# Mutating an antibody Fv against a YtkA-like domain

The surface covered by this antibody Fv consists mainly of β-strands, where exposed hydrophobic side chains lie among charged ones, together with neighbouring loops. It belongs to a YtkA-like domain-containing protein from a Gemmatimonadales bacterium. All structures and binding outcomes described here are computed predictions, with no affinity measurements behind them.

Target sequence: MASFTRRRLLACGLLLLLPALSIPGCRGEAPSDDLPVRVAVSVAPTPPIVGPNRLVLDITDDQGAELEAAAVRIEGTMTHAGMVPVFDTATHQGGGRWVVPEFDFTMGGEWILIIQVELPDGREATRRHELNVVGRGAAGGAGGAR

Starting Fv: VH: EVQLVESGGGLVQPGKSLKLSCEASGFSISTSQLHWVRQAPGRGLESVAYIYDILDEIKYADAVKGRFTVSRDNAKNLLFLQMNILKSEDTAMYYCARGNWDRAYWGQGTMVTVSS VL: DIQMTQSPSSLPASLGDRVTINCQASQDIGKNLNWYQQKPGKAPKLLIYYTDKLADGVPSRFSGSGSGRDSSFTISSLESEDIGSYYCQQYGYPPATFGPGTKLEIK

Modelled complex:
């Protein structure tokens, strides 16, 4: 393959050599909708706590350039049955940055954020982000000061 | 533009099988909440099946559990409903629907009639 | 499955009336509730989502309220085009389930 760099043993240019699949660096796990959309999620406070939290979503293309979406929607749920999902929409802050000022984590535990990014042409990309939400009383436990 | 088009309905005898298809365009079925919903003539709406791949969830209404199976072909953006051991009470218009909290999309439906 | 009830089942009303339809879920669904309008021979049309938010293109005479187990849907001033059947739908616990419907008629 290509005389370019040879930096790695990536199979991107060596498809014939590595037919079976398990070359993560070469194949990269493509988003399920094939769109070149990346979402980086930041949450404040850190760690996230039960109650309102600020979500910041930074949206970029495959090359790291900011990608201006038309809308950004968030569904929050937990892996355990028995919780209703929480839905919210983000507010555009400029460029690729979107914010949900008060996303309500209704319970502590492991959450899944399902983030839908609508592009200006109406196509939609969906990305999954996992995080752990702590109860309000858990903030003091990390230091062992109690 | 988001569209859903159902096909595969028709007249079948009790105890037989039928497979419905739903062709989706304008969005990926692999990242969407998808539903089969039916409506018997003169009756209300009744959920049949639900699939949400991103959460690895499949659910069925009690009335069809064990007889109906939802499946999909993500490459062709097709959703299927395999209906086995059909009964007269399964007679209904069958809709394919996409749930999306600020929007809902429904197909036009395909009619299934189960009659001897 | 979550059971949904709806009242009234049939609602004769005059043009210009304020119309209210109630919906109750068998357990707490938060605000995960939609209202649909259905005309004969047509697929349902979303009017209200997330209990109280107006779907795109829906006239402002439609509104919703509630949370938890109890929700209501209101038409502030009935118009002739509003005749049809109305369904609430919960989507907090899959599979989504519908209320039995309310048939709205001009009397």
């Amino acid at each position: 393959m290509a005389s370019f760099t040879r930096r790695r043993l990536l199979a991107c240019g060596l498809l014939l050599l590595l037919p079976a699949l398990s070359i993560p660096g070469c194949r990269g796990e493509a988003p399920s909708d094939d769109l070149p959309v990346r979402v980086a999620v930041s949450v404040a406070p850190t760690p996230p706590i039960v109650g309102p939290n600020r979500l910041v979503l930074d949206i970029t293309d495959d090359q790291g350039a900011e990608l201006e979406a038309a809308a950004v929607r968030i569904e929050g749920t937990m892996t355990h049955a028995g919780m209703v999902p929480v839905f919210d929409t983000a507010t555009h802050q400029g460029g690729g940055r979107w914010v949900v000022p008060e996303f309500d984590f209704t319970m502590g535990g492991e959450w899944i954020l399902i983030i839908q990014v609508e592009l200006p042409d109406g196509r939609e990309a969906t990305r999954r982000h996992e995080l752990n939400v702590v109860g309000r009383g858990a903030a003091g436990g990390a230091g062992g000061a109690r | 533009e988001v569209q859903l088009v159902e096909s595969g309905g028709g007249l079948v005898q009790p105890g037989k099988s039928l497979k419905l298809s739903c062709e989706a365009s304008g969005f990926s079925i692999s990242t969407s909440q998808l539903h089969w919903v039916r409506q018997a003539p003169g009756r209300g709406l009744e959920s049949v099946a639900y699939i949400y791949d991103i959460l690895d969830e499949i659910k069925y209404a009690d009335a069809v559990k064990g007889r109906f199976t939802v499946s999909r072909d993500n490459a062709k953006n097709l959703l299927f409903l395999q209906m086995n051991i059909l009964k007269s009470e399964d007679t209904a218009m069958y809709y394919c629907a996409r749930g999306n909290w600020d929007r809902a999309y429904w197909g036009q439906g395909t009619m299934v009639t189960v009659s001897s | 499955d979550i059971q949904m009830t709806q009242s009234p089942s049939s609602l004769p009303a005059s043009l210009g009336d304020r119309v209210t339809i109630n919906c109750q879920a068998s357990q707490d669904i938060g605000k995960n509730l939609n209202w649909y309008q259905q005309k004969p021979g047509k697929a349902p049309k979303l009017l209200i989502y997330y209990t109280d938010k107006l779907a795109d293109g829906v006239p402002s005479r439609f509104s919703g309220s509630g949370s938890g187990r109890d929700s209501s849907f209101t038409i502030s001033s009935l118009e002739s085009e509003d005749i049809g059947s109305y369904y609430c739908q919960q989507y907090g616990y899959p599979p989504a389930t519908f209320g039995p419907g309310t048939k709205l008629e001009i009397k």

Residues are numbered sequentially along each chain, not by an antibody scheme. Initially, heavy-chain CDR-H2 covers target Thr77, Ile112 and Ile114, while CDR-H3 forms salt bridges with target Arg73, Glu118 and Glu124. The light chain gathers around target Phe87 and the loop preceding it. Each variant is made from, and compared with, the working design, meaning the best obtained up to that point.

## Heavy-chain Y52K and light-chain Y93S

Together, Y52K and Y93S are predicted to impair binding. In CDR-H2, Tyr52 hydrogen-bonds to target Glu75 and rests against Ile114; lysine makes a salt bridge with Glu75 but gives up the hydrophobic contact. In CDR-L3, serine loses the contacts of Tyr93 with target Gly82 and Val84, and the Fv shifts. The new charge pair seems not to repay the loss of both rings.

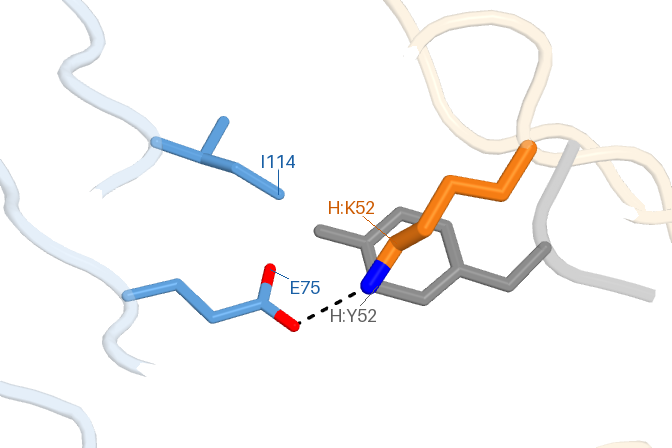
Heavy-chain Y52K beside target Glu75 and Ile114, with the old side chain gray, the new one orange and target residues blue. Throughout, dashed lines are the polar contacts of just the one model drawn; a bond that most other predictions lack is treated as absent in the text.

## Heavy-chain R98N and light-chain Y93H

R98N with Y93H is predicted to impair binding severely. Neutral asparagine cannot reproduce the salt bridge from Arg98 in CDR-H3 to target Glu124, and histidine offers target Val84 a smaller, more polar ring. The complex cannot be modelled reliably, so these explanations rest on the earlier contacts alone.

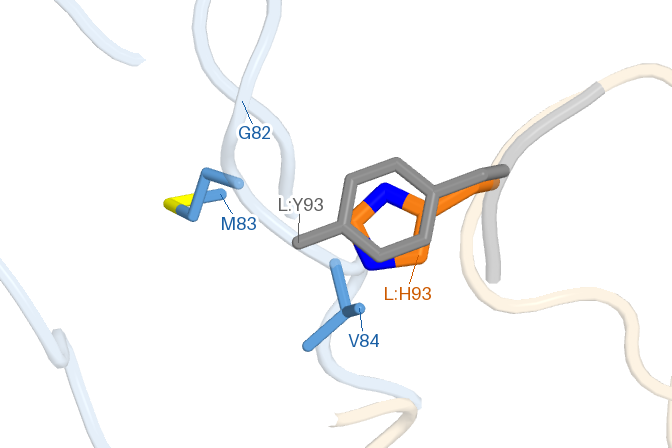
Light-chain Y93H, laid onto the earlier design's pose, near target Gly82, Met83 and Val84.

## Light-chain Y91F

Y91F is predicted to improve binding greatly and is carried forward. Both the old and new CDR-L3 rings lie against target Phe87. Removing the hydroxyl may spare the cost of burying a polar group beside that hydrophobic residue. The contacts themselves do not explain the gain, since some disappear elsewhere, including that of light-chain Tyr93 with target Gly82.

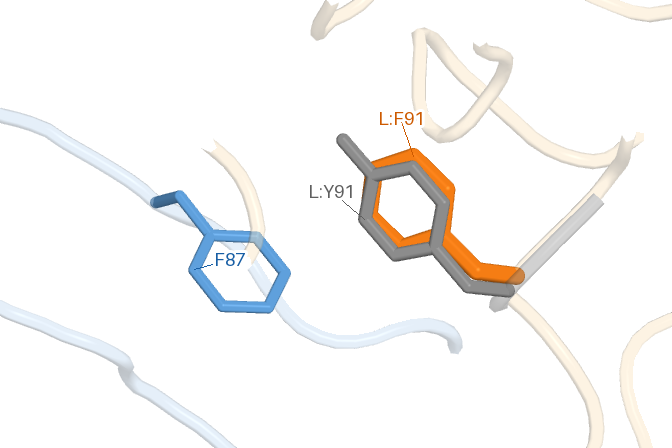
Light-chain Y91F next to target Phe87.

## Heavy-chain S30T and R103A

A large impairment of binding is predicted for S30T with R103A, and no dependable placement of the Fv emerges. Ser30 in CDR-H1 only grazes target Ser32. Arg103 in CDR-H3, although close to the like charge of target Arg73, now bridges to Glu124. Losing that salt bridge is the likelier cause, but the mutations are not separated.

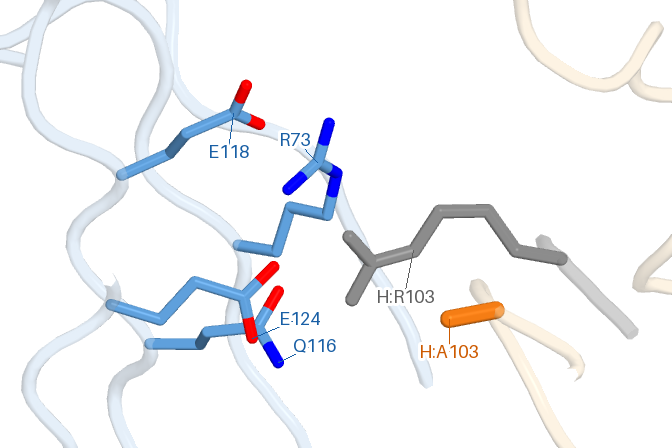
Heavy-chain R103A among target Arg73, Gln116, Glu118 and Glu124.

## Light-chain G92A

On its own, G92A is predicted to impair binding markedly. Gly92 in CDR-L3 skims the target loop from Met83 to Pro85, and the added methyl group meets Val84. Elsewhere, heavy-chain Arg103 loses its salt bridge to target Glu124, and light-chain Tyr50 its hydrogen bond to the Phe87 backbone. Glycine probably permits a close approach or a backbone conformation that alanine disfavours.

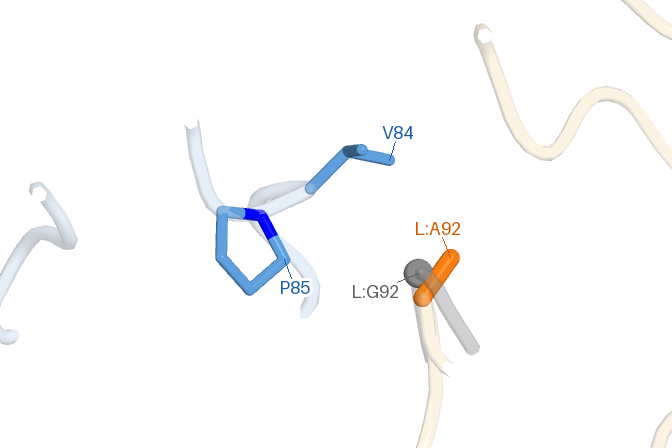
Light-chain G92A beside target Val84 and Pro85.

## Heavy-chain L55A and light-chain F91W

Combining L55A and F91W is predicted to impair binding greatly, leaving the docking uncertain. Alanine removes most of the CDR-H2 side chain that covers target Thr77 and Ile114, while tryptophan enlarges the ring facing target Phe87. A cavity at one site or crowding at the other could be responsible.

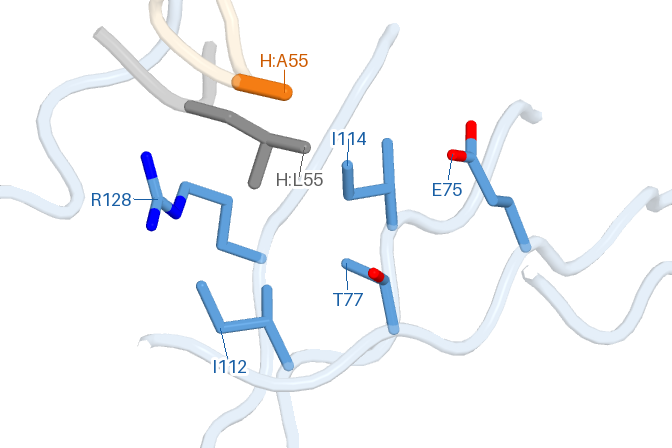
Heavy-chain L55A near target Glu75, Thr77, Ile112, Ile114 and Arg128.

## Heavy-chain T31N and N100L

The variant bearing T31N and N100L is predicted to impair binding. Asparagine preserves the contact of CDR-H1 Thr31 with target Thr126. In CDR-H3, leucine cannot keep the hydrogen bond from Asn100 to target Gln116 and merely brushes it. The Fv moves, and the new contacts of heavy-chain Ile54 with target Arg128 and heavy-chain Trp101 with target Arg73 apparently do not compensate.

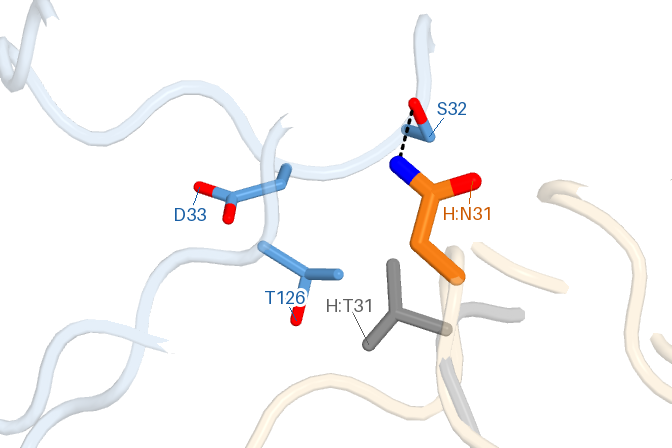
Heavy-chain T31N with target Ser32, Asp33 and Thr126.

## Heavy-chain E57I and G99L

E57I and G99L are jointly predicted to improve binding, and both enter the working design. Neither position, in CDR-H2 and CDR-H3 respectively, holds a lasting contact with the target before or after, so any benefit is presumably indirect, perhaps through loop shape. Heavy-chain Asn100 loses its hydrogen bond to target Gln116 here too, suggesting that this bond is dispensable.

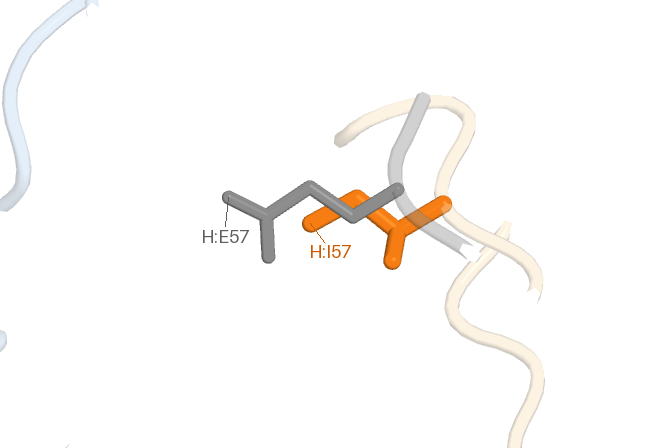
Heavy-chain E57I, with no target residue close enough to be drawn.

## Heavy-chain Q33N and D53Y

Q33N with D53Y is predicted to impair binding substantially. Position 33 in CDR-H1 stays at the fringe of target Glu75, while the new CDR-H2 tyrosine reaches weakly toward target Ile114 and Thr126, where aspartate made no stable contact. As the Fv shifts, heavy-chain Tyr52 loses its packing against target Glu75 and Ile114. Heavy-chain Ile54 gains packing but loses its backbone hydrogen bond to target Arg128. The added bulk may displace a loop that already fits.

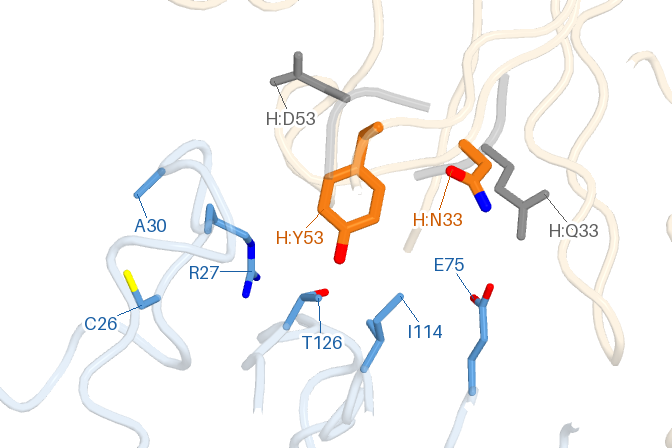
Heavy-chain D53Y and Q33N near target Glu75, Ile114 and Thr126.

## Heavy-chain Y52V and light-chain D28N

The prediction for Y52V with D28N is that they impair binding severely. Valine keeps neither the hydrogen bond of Tyr52 to target Glu75 nor its contact with Ile114, whereas position 28 in CDR-L1 remains marginal to target Val84. The Fv resettles, gaining peripheral contacts but loosening CDR-H2 from target Thr77 and Arg128. As with lysine, the result suggests that heavy-chain position 52 needs both the ring and the hydroxyl of tyrosine.

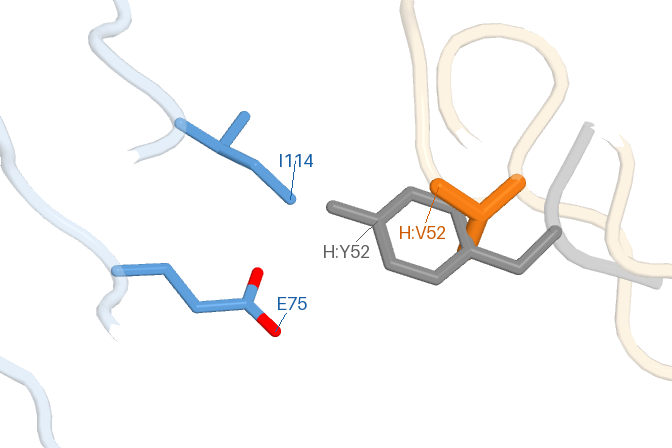
Heavy-chain Y52V facing target Glu75 and Ile114.

## Light-chain G30S and P94Q

G30S and P94Q together are predicted to improve binding and are retained. The new CDR-L1 serine just reaches target Val84, with which glycine had no persistent contact, and neighbouring light-chain Asn32 now also lies against that valine. Position 94 in CDR-L3 has no regular target partner in either form. A closer fit around Val84 is plausible, though neither mutation can be credited alone.

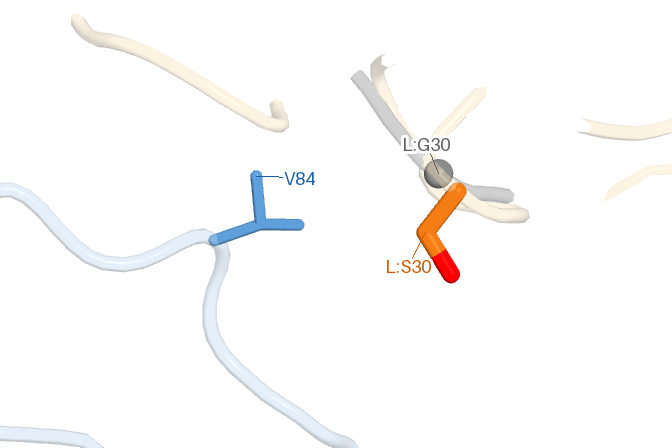
Light-chain G30S near target Val84.

## Heavy-chain T31L

T31L is predicted to impair binding. Leucine keeps the contact with target Thr126 and extends to Asp33. Placing a hydrophobic group against a carboxylate may be costly, and the setback with asparagine is also consistent with a preference for compact, β-branched threonine.

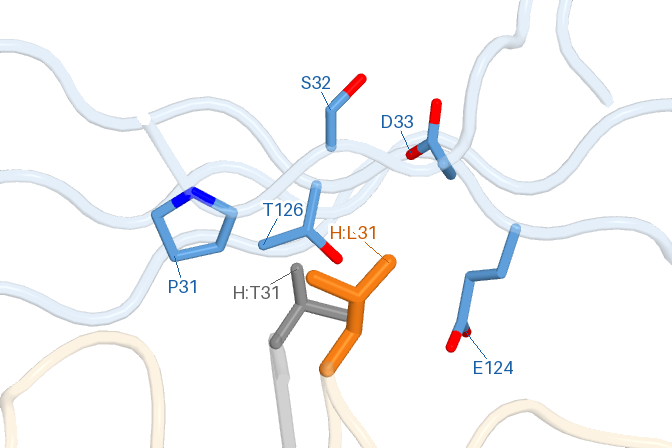
Heavy-chain T31L among target Pro31, Ser32, Asp33, Glu124 and Thr126.

## Heavy-chain D102S and R103E

D102S with R103E is predicted to impair binding sharply. Serine abolishes the salt bridge from Asp102 to target Arg73. Glutamate replaces the bonds of Arg103 to target Gln116 and Glu124 with a like charge near Glu124. CDR-H2 packing also erodes, so charge complementarity in CDR-H3 may help position the whole heavy chain.

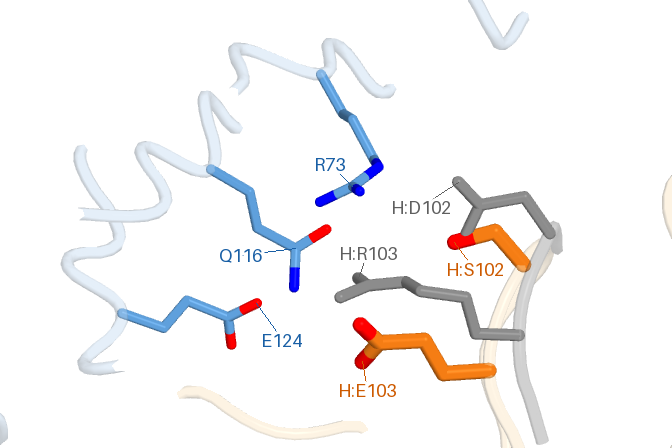
Heavy-chain R103E and D102S opposite target Arg73, Gln116 and Glu124.

## Heavy-chain L55Y

L55Y alone is predicted to impair binding greatly. Tyrosine keeps the contacts of leucine with target Thr77, Ile112 and Ile114 and adds a hydrogen bond to Glu75. However, heavy-chain Tyr52 loses its packing against target Glu75 and Ile114, and heavy-chain Ile54 its backbone bond to target Arg128. The larger ring appears to gain its contacts at its neighbours' expense.

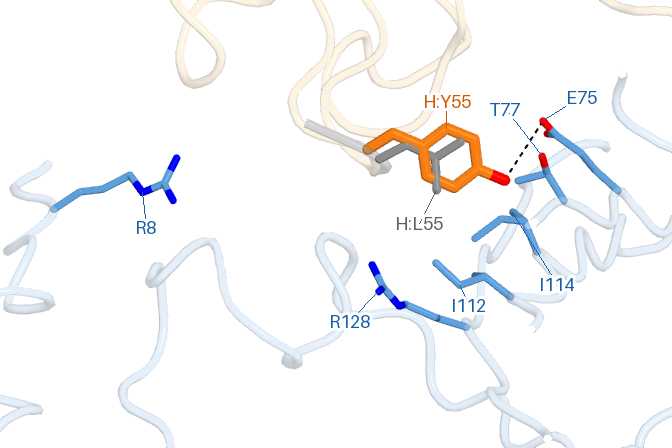
Heavy-chain L55Y with target Glu75, Thr77, Ile112, Ile114 and Arg128.

## Heavy-chain D56Y and W101K

Paired, D56Y and W101K are predicted to impair binding considerably. Position 56 in CDR-H2 engages the target in neither form. Trp101 in CDR-H3 spans target Phe87, Asp88 and Thr89; of these, lysine keeps only Phe87, while forming a salt bridge with Glu75. Heavy-chain Tyr52 loses its hydrogen bond to that glutamate, suggesting that lysine competes for an existing partner while covering less surface.

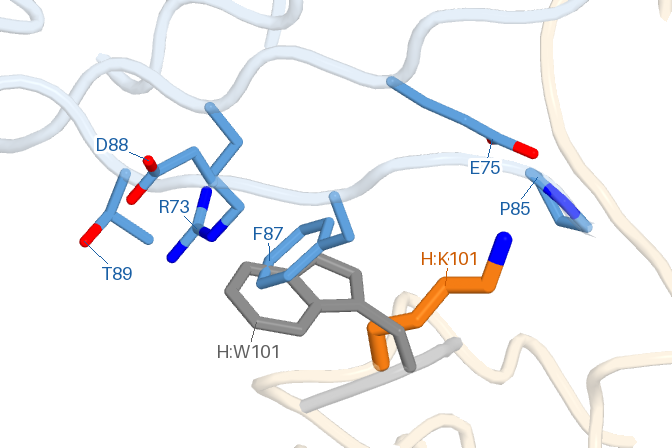
Heavy-chain W101K near target Glu75, Phe87, Asp88 and Thr89.

## Light-chain Y50P

Y50P is predicted to impair binding strongly. Tyr50 in CDR-L2 both leans on target Phe87 and hydrogen-bonds to its backbone. Proline does neither and may also distort the loop. Light-chain Asn32 loses its contact with target Val84 as well.

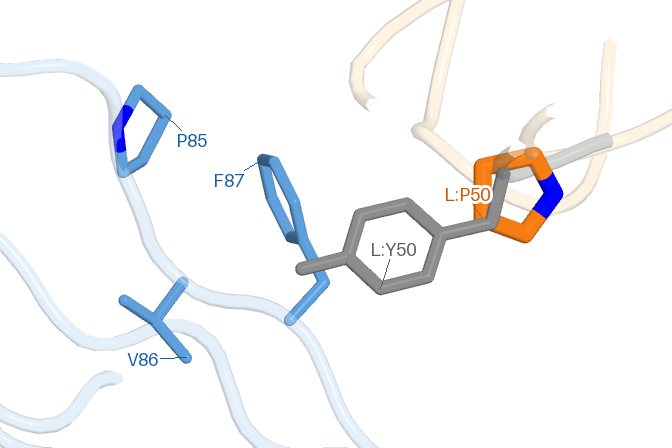
Light-chain Y50P beside target Pro85, Val86 and Phe87.

## Light-chain N32F

N32F is predicted to impair binding severely, and no trustworthy model of the complex results. Asn32 in CDR-L1 fits against target Val84 and hydrogen-bonds to the Pro85 backbone. Phenylalanine cannot form that bond and is probably too large for the space.

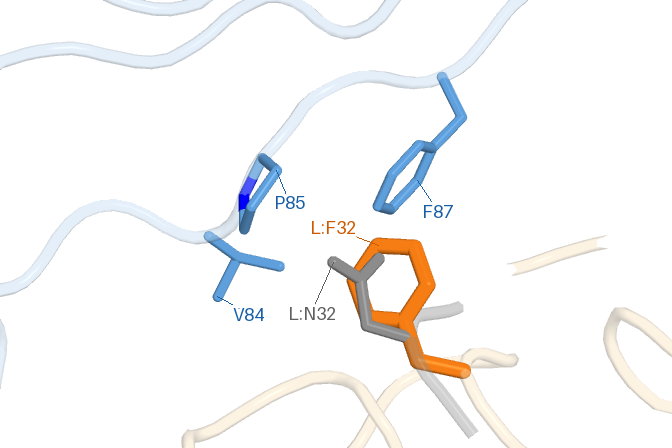
Light-chain N32F near target Val84, Pro85 and Phe87.

## The final design and what the target favours

The best design overall carries heavy-chain E57I and G99L with light-chain G30S, Y91F and P94Q. These mutations are predicted to improve binding greatly over the start, and the interface is modelled with confidence.

Final Fv: VH: EVQLVESGGGLVQPGKSLKLSCEASGFSISTSQLHWVRQAPGRGLESVAYIYDILDIIKYADAVKGRFTVSRDNAKNLLFLQMNILKSEDTAMYYCARLNWDRAYWGQGTMVTVSS VL: DIQMTQSPSSLPASLGDRVTINCQASQDISKNLNWYQQKPGKAPKLLIYYTDKLADGVPSRFSGSGSGRDSSFTISSLESEDIGSYYCQQFGYQPATFGPGTKLEIK

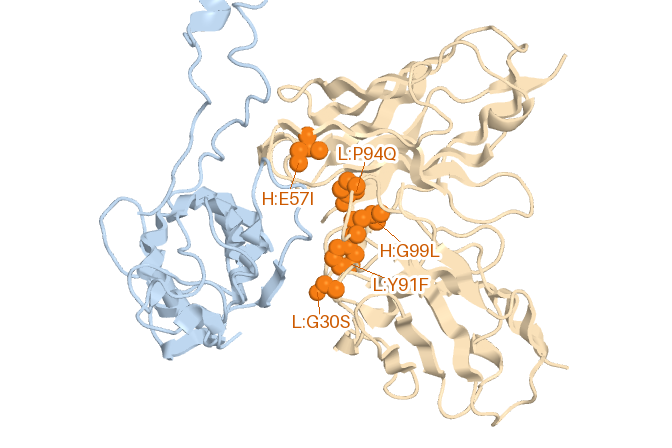
The final complex, with the target pale blue, the binder pale orange and side chains that differ from the start as orange spheres.

Around target Phe87, the predictions favour an aromatic enclosure: light-chain Phe91 and Tyr50, with heavy-chain Trp101. The adjacent target Val84 and Pro85 suit light-chain Tyr93, a small hydrogen-bonding Asn32, and glycine at position 92.

Over target Thr77, Ile112 and Ile114, they favour medium-sized aliphatic residues at heavy-chain positions 54 and 55, with Tyr52 linking that patch to target Glu75 and Thr31 meeting target Thr126. Target Arg73 and Glu124 call for opposite charges, supplied by heavy-chain Asp102, Arg98 and Arg103, although those positions are tested only in paired mutations.

The models disfavour extra bulk in close-fitting sites, removal or reversal of these charges, and the exchange of aromatic rings for lysine salt bridges. Predicted gains come instead from making the partner of Phe87 less polar and from changing loop positions with little direct contact, while keeping the central interactions.